Student: How does this minibinder sit on its target, a glutaredoxin from Nitrospinota?

Target: MKSISLIYSSSCPNYKPTRQMLEEIGLAFIEINQDDLHEGCFGKNFSSPTVLVDNDIVIFGGETDSSEGACTTNLPDNEELRNLLSGLT

Starting design: SERIERLANPLLVAAMSEEARFIAGARREIDALSPADRREILGLFREDLRESAETKERLKRDLPKLARRSARLFDRKARALRILIRIAA

Backbone model:
């Protein structure tokens, strides 16, 4: 079974529509709140939100050079997200 | 079982901890396993490494934008798995 991870920071509230879309699709996913991560953790280097499959496929978002709450700007809509996830899961 | 489940998601664990902490924690967790469980988790690490490499190549062929976006994470997951294989071997 493929795993889905939602990486986010509460300082970038755009994760809330993403969480809602994942819930509506009915897929199980793991939430990683960057606010809970130690300084220097690699997980802080992701823009918020980022969605991964198997923790190595970036559906959207991704790594940034900044650990300071970079916000993902090009969020997919429901149809785009479903298409990306269905092809991989 | 929680110990094995955590180790079965090596990139997730590596993303949530510094590499030195990841290595030290992995040594403790793997050293605490029975010989049978150690053999099992080693097999899982090797299979995951093979599957990740195969997925990377399939993505490069079929979904090149996704592959480019994911390239660094594939590399980091492979690194984490190679570390775990060395520890468990």
């Amino acid at each position: 079974m493929k795993s889905i991870s939602l990486i986010y920071s509460s300082s970038c509230p755009n994760y809330k529509p993403t969480r809602q879309m994942l819930e509506e699709i009915g897929l199980a996913f793991i939430e990683i709140n960057q606010d809970d991560l130690h300084e220097g953790c690699f997980g802080k280097n992701f823009s918020s939100p980022t969605v991964l499959v198997d923790n190595d496929i970036v559906i959207f978002g991704g790594e940034t050079d900044s650990s300071e709450g970079a916000c993902t700007t090009n969020l997919p809509d429901n149809e785009e997200l479903r298409n990306l996830l269905s092809g991989l899961t | 079982s929680e110990r094995i489940e955590r180790l079965a998601n090596p990139l997730l664990v590596a993303a949530m901890s510094e590499e030195a902490r990841f290595i030290a924690g992995a040594r403790r967790e793997i050293d605490a396993l029975s010989p049978a469980d150690r053999r099992e988790i080693l097999g899982l690490f090797r299979e995951d490494l093979r599957e990740s490499a195969e997925t990377k190549e399939r993505l490069k062929r079929d979904l090149p934008k996704l592959a480019r976006r994911s390239a660094r994470l594939f590399d980091r997951k492979a690194r984490a798995l190679r570390i775990l294989i060395r520890i468990a071997a």

Tutor: Mainly through its fourth helix. Binder Leu66, Arg69, Ser70 and Phe74 lie along the target strand from Asp56 to Ile59, while binder Leu73 meets target Phe42, Phe46 and Leu52. All structures and binding effects here are computed predictions, not experimental findings. Each mutant is compared with the reference, the best design so far.

Student: Binder Ser70 touches target Ile57 and hydrogen-bonds to the backbone of target Val58. What does Ser70 to Val do?

Tutor: Predicted affinity is much lower, and no reliable binding arrangement emerges. Valine lacks the hydroxyl for that bond, and its branch may crowd the strand.

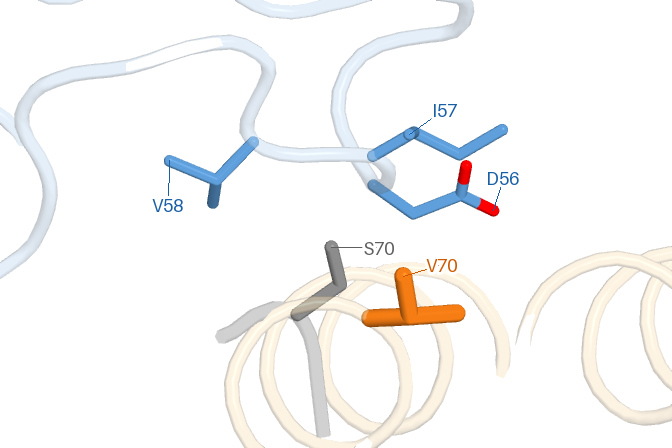
Ser70 to Val, overlaid on the reference pose, with the old side chain gray, the new one orange and target Asp56, Ile57 and Val58 blue. Only one of the repeated predictions is pictured each time, with dashes for its possible hydrogen bonds; the text follows the consensus of the predictions, so the two can differ.

Student: What about Leu11 to Met with Phe74 to Val? Leu11, in the first helix, touches target Asn55; Phe74 covers target Asp56 and Ile57.

Tutor: The mutant is predicted to bind far worse, with its placement uncertain. Losing the aromatic ring may uncover the strand, but either change could be responsible.

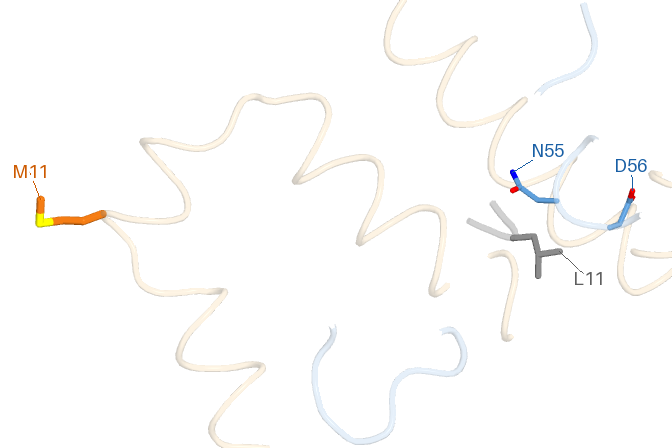
Leu11 to Met, overlaid on the reference pose, with target Asn55 and Asp56.

Student: And Leu11 to Val alone, at that contact with target Asn55?

Tutor: Predicted affinity decreases sharply, leaving no dependable pose. Valine is shorter and less suited to helices, so it may disturb local packing.

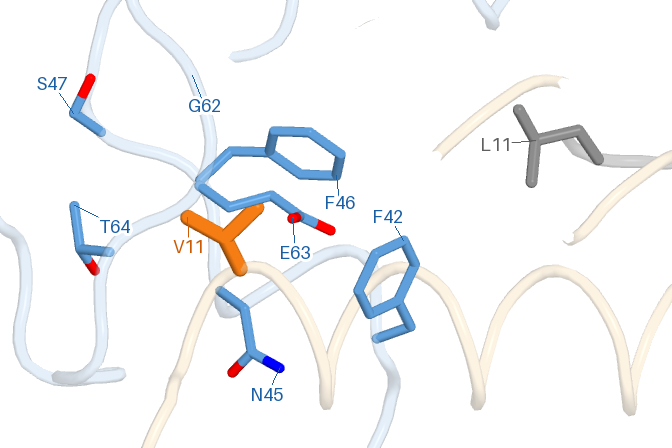
Leu11 to Val, overlaid on the reference pose, with target residues including Phe42, Phe46 and Glu63.

Student: Arg72, in the binder's fourth helix, forms a salt bridge with target Glu63. What happens with Arg72 to Leu?

Tutor: It is predicted to bind much more weakly and cannot be placed reliably. Leucine probably leaves that carboxylate short of a charged partner.

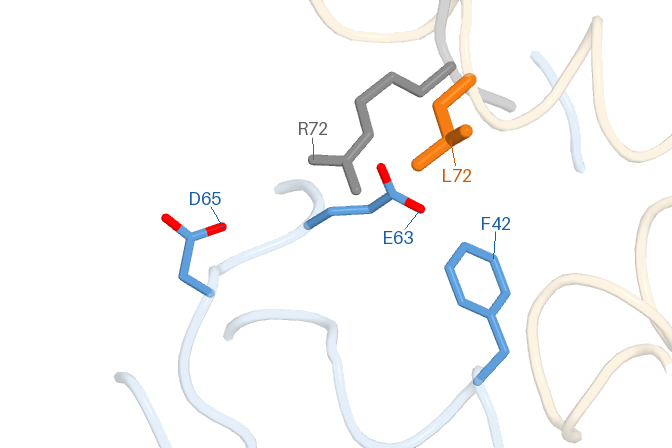
Arg72 to Leu, overlaid on the reference pose, with target Phe42, Glu63 and Asp65.

Student: Further along that helix, Lys77 makes a salt bridge to target Asp56 and a hydrogen bond to the backbone of target Asp54. How does Lys77 to Asp fare?

Tutor: Predicted affinity increases, and this becomes the reference. Asp77 still touches target Asp56, but loses both bonds and brings like charges together, so local chemistry doesn't explain the gain. New contacts elsewhere may: binder Glu19 and Phe22 meet target Gly40, and binder Arg21 hydrogen-bonds to the backbone of target Glu39.

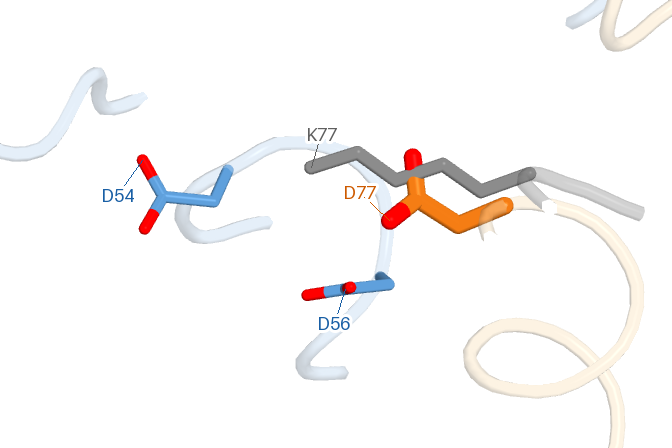
Lys77 to Asp, with target Asp54 and Asp56.

Student: In the second helix, Phe22 rests against target Gly40 and Cys41, while Glu29 has no lasting target contact. What about Phe22 to Asn with Glu29 to Ser?

Tutor: The pair is predicted to bind far worse, without a settled pose. Asparagine may cover that target loop poorly, or serine may loosen the helix; the effects aren't separated.

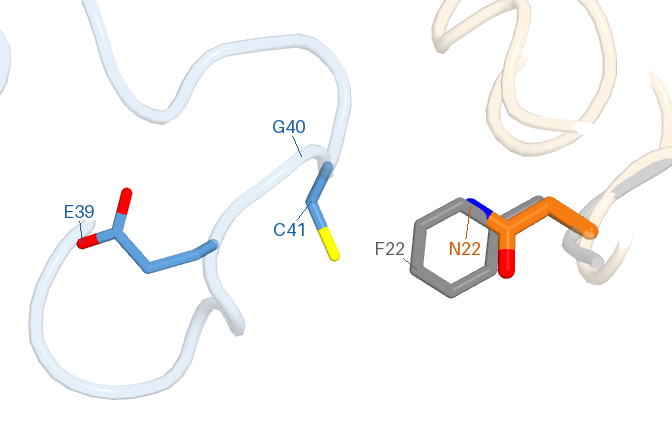
Phe22 to Asn, overlaid on the reference pose, with target Glu39, Gly40 and Cys41.

Student: And Leu12 to Asn with Glu19 to Gln? Leu12, in the first helix, grazes target Asn55; Glu19, in a loop, touches target Gly40.

Tutor: Predicted affinity is far lower, and the placement is unclear. Losing a hydrophobic helix residue, a charge, or both could matter.

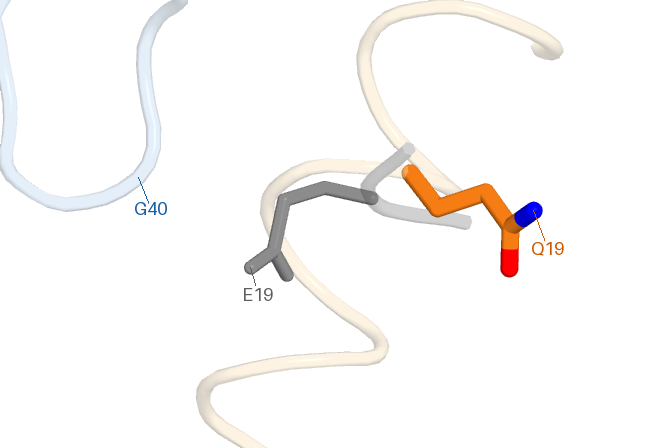
Glu19 to Gln, overlaid on the reference pose, with target Gly40.

Student: Back at the serine beside target Ile57 and Val58, what does Ser70 to Lys do?

Tutor: This mutant is predicted to bind much more weakly, with no trustworthy pose. Lysine can donate hydrogen bonds, but is probably too long to replace serine's.

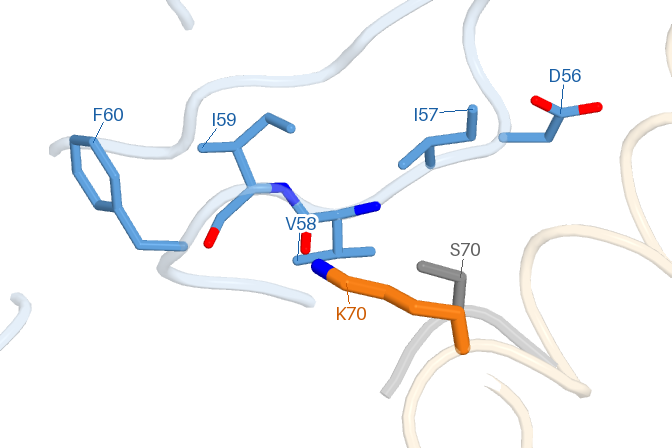
Ser70 to Lys, overlaid on the reference pose, with target Asp56 through Phe60.

Student: And Ser70 to Leu, against the same hydrophobic pair?

Tutor: Predicted affinity again decreases greatly, and the arrangement is uncertain. Valine, lysine and leucine are all larger and lack a hydroxyl, suggesting that serine's size, its backbone bond, or both matter.

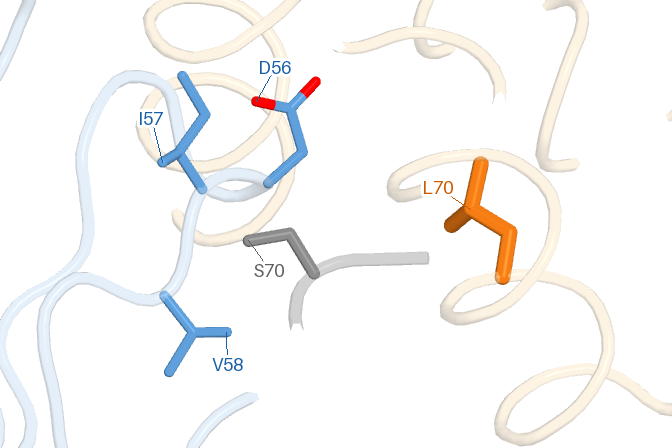
Ser70 to Leu, overlaid on the reference pose, with target Asp56, Ile57 and Val58.

Student: In the reference, fourth-helix Arg76 forms a salt bridge with target Glu63. What about Arg76 to Tyr?

Tutor: It is predicted to bind more tightly, so Tyr76 joins Asp77 in the reference. The ring lies against target Glu63, which binder Leu73 now also touches in place of target Val58. Binder Leu59 reaches target Leu88, while binder Ser52 loses its hydrogen bond to target Asp56. The added packing plausibly outweighs the lost bonds.

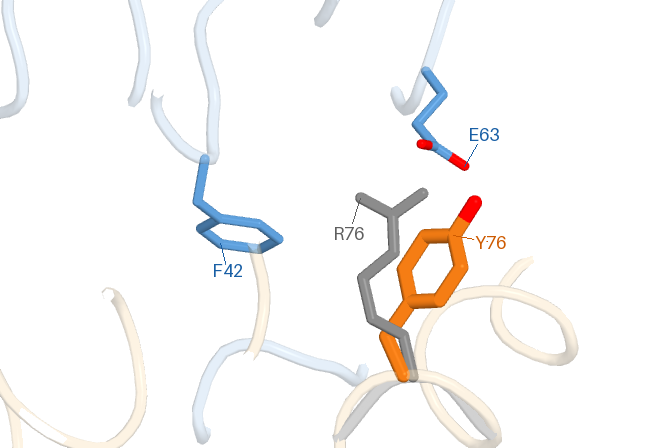
Arg76 to Tyr, with target Phe42 and Glu63.

Student: Leu73 now sits among target Phe46, Leu52, Asp56 and Glu63. What follows from Leu73 to Ala?

Tutor: Much lower predicted affinity, and no reliable placement. A methyl group probably cannot fill this largely hydrophobic patch.

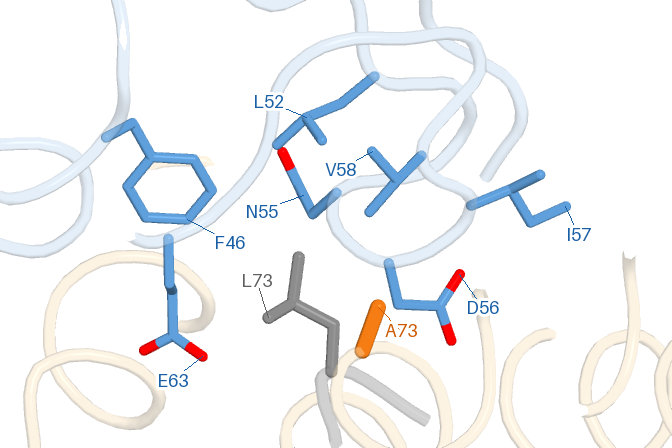
Leu73 to Ala, overlaid on the reference pose, with target residues including Phe46, Leu52, Asp56 and Glu63.

Student: Ser52, in the third helix, now only brushes target Asp56. How about Ser52 to Tyr?

Tutor: The mutant is predicted to bind worse. Tyrosine also just skims target Asp56. Binder Leu73 regains target Val58, but it and Tyr76 lose their packing against target Glu63, and binder Leu59 leaves target Leu88. The bulky ring may shift the binder.

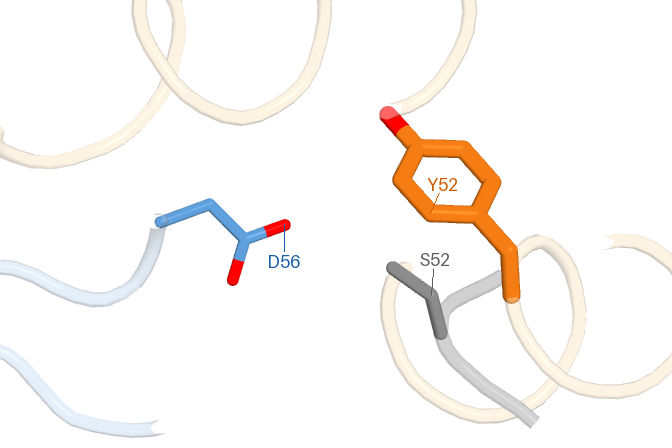
Ser52 to Tyr, with target Asp56.

Student: Asp48, in the same helix, hydrogen-bonds to the backbone of target Met1. What does Asp48 to Asn do?

Tutor: Predicted affinity decreases steeply, with the pose left in doubt. Asparagine keeps the shape but drops the charge, which may matter near the target's amino terminus.

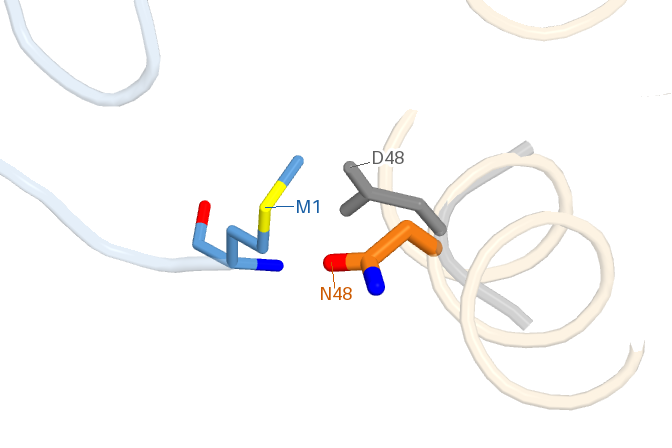
Asp48 to Asn, overlaid on the reference pose, with target Met1.

Student: And Glu5 to Asp, in the first helix, where the glutamate grazes target Met1?

Tutor: It is predicted to bind far more weakly. Asp5 makes no persistent contact, binder Glu19 and Arg21 lose target Gly40 and Glu39, and binder Tyr76 no longer rests against target Glu63. Aspartate may destabilize the helix, but the original faint contact hardly explains this.

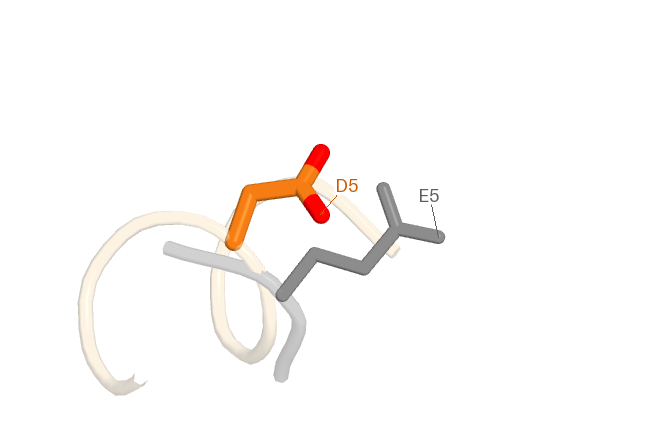
Glu5 to Asp, with no target residue close enough to draw.

Student: Ser17, also in the first helix, lightly touches target Gly40 and Phe42. What about Ser17 to Met?

Tutor: Predicted affinity is much lower, and no convincing pose appears. There may be too little room beside that target loop for methionine.

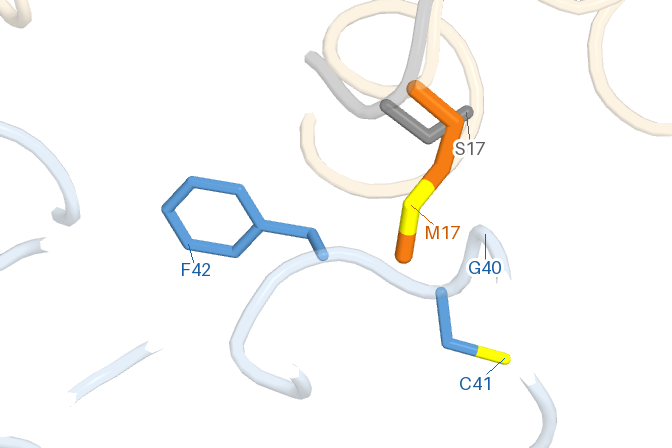
Ser17 to Met, overlaid on the reference pose, with target Gly40, Cys41 and Phe42.

Student: How does Val13 to Trp with Phe22 to Thr fare? First-helix Val13 touches target Phe42, and Phe22 covers target Gly40 and Cys41.

Tutor: The mutant is predicted to bind much worse, with its position unresolved. Tryptophan may crowd the loop, or threonine may leave it uncovered. Both mutants lacking Phe22 fare poorly, but neither isolates it.

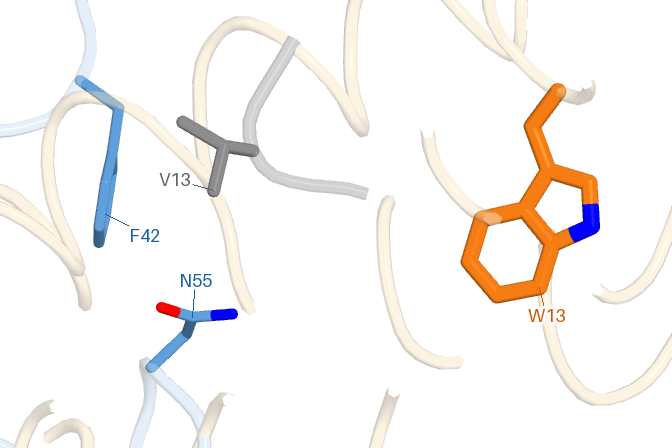
Val13 to Trp, overlaid on the reference pose, with target Phe42 and Asn55.

Student: What about Gly43 to Ala with Asp77 to Lys? Binder Gly43, in the third helix, has no stable target contact, and Asp77 sits against like-charged target Asp56.

Tutor: Predicted affinity is higher, and both changes enter the reference. Lys77 recovers its salt bridge to target Asp56 and its bond to the backbone of target Asp54, and binder Ser52 again bonds to target Asp56. Binder Leu59 and Leu66 lose target Leu88 and Ile59, respectively. Alanine may steady the helix and lysine may suit this setting, but neither earns sole credit, especially as aspartate was favored earlier.

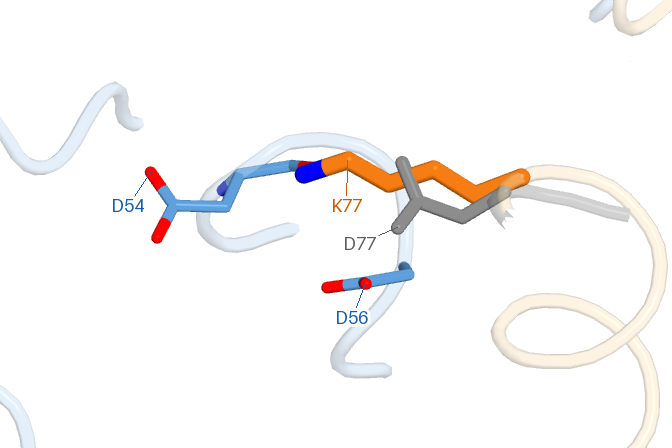
Asp77 to Lys, with target Asp54 and Asp56.

Student: Which design is best overall?

Tutor: That one, which is predicted to bind far more tightly than the start. Its net changes are Gly43 to Ala and Arg76 to Tyr.

Final design: SERIERLANPLLVAAMSEEARFIAGARREIDALSPADRREILALFREDLRESAETKERLKRDLPKLARRSARLFDYKARALRILIRIAA

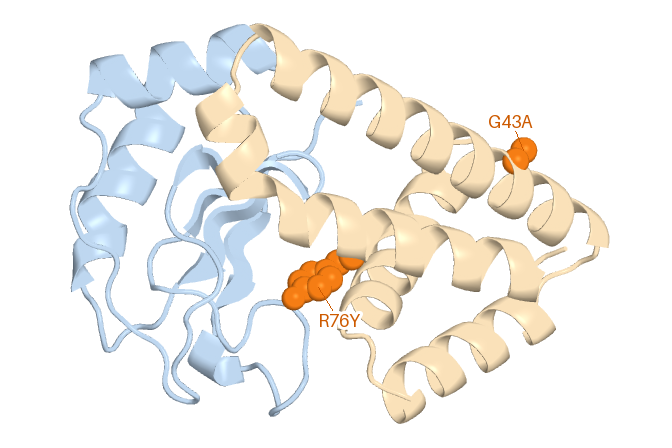
The final complex, with the target pale blue, the binder pale orange and the changed side chains, Ala43 and Tyr76, as orange spheres.

Student: So what does this target want from a binder?

Tutor: The predictions favor a helix along the target's Asp56 to Ile59 strand, with a small hydrogen-bonding Ser70 and a substantial hydrophobic Leu73. Facing target Glu63, they favor positive Arg72 and aromatic Tyr76. Binder position 77 accepts either charge, though the best design combines Lys77 with Ala43. Binder Val13 and Phe22 offer nonpolar cover for the target's Gly40 to Phe42 loop, although their individual importance is unresolved.

They disfavor enlarging binder Ser70, Ser17 or Ser52, shortening Leu73, Leu11 or Glu5, and removing the charge of Arg72 or Asp48.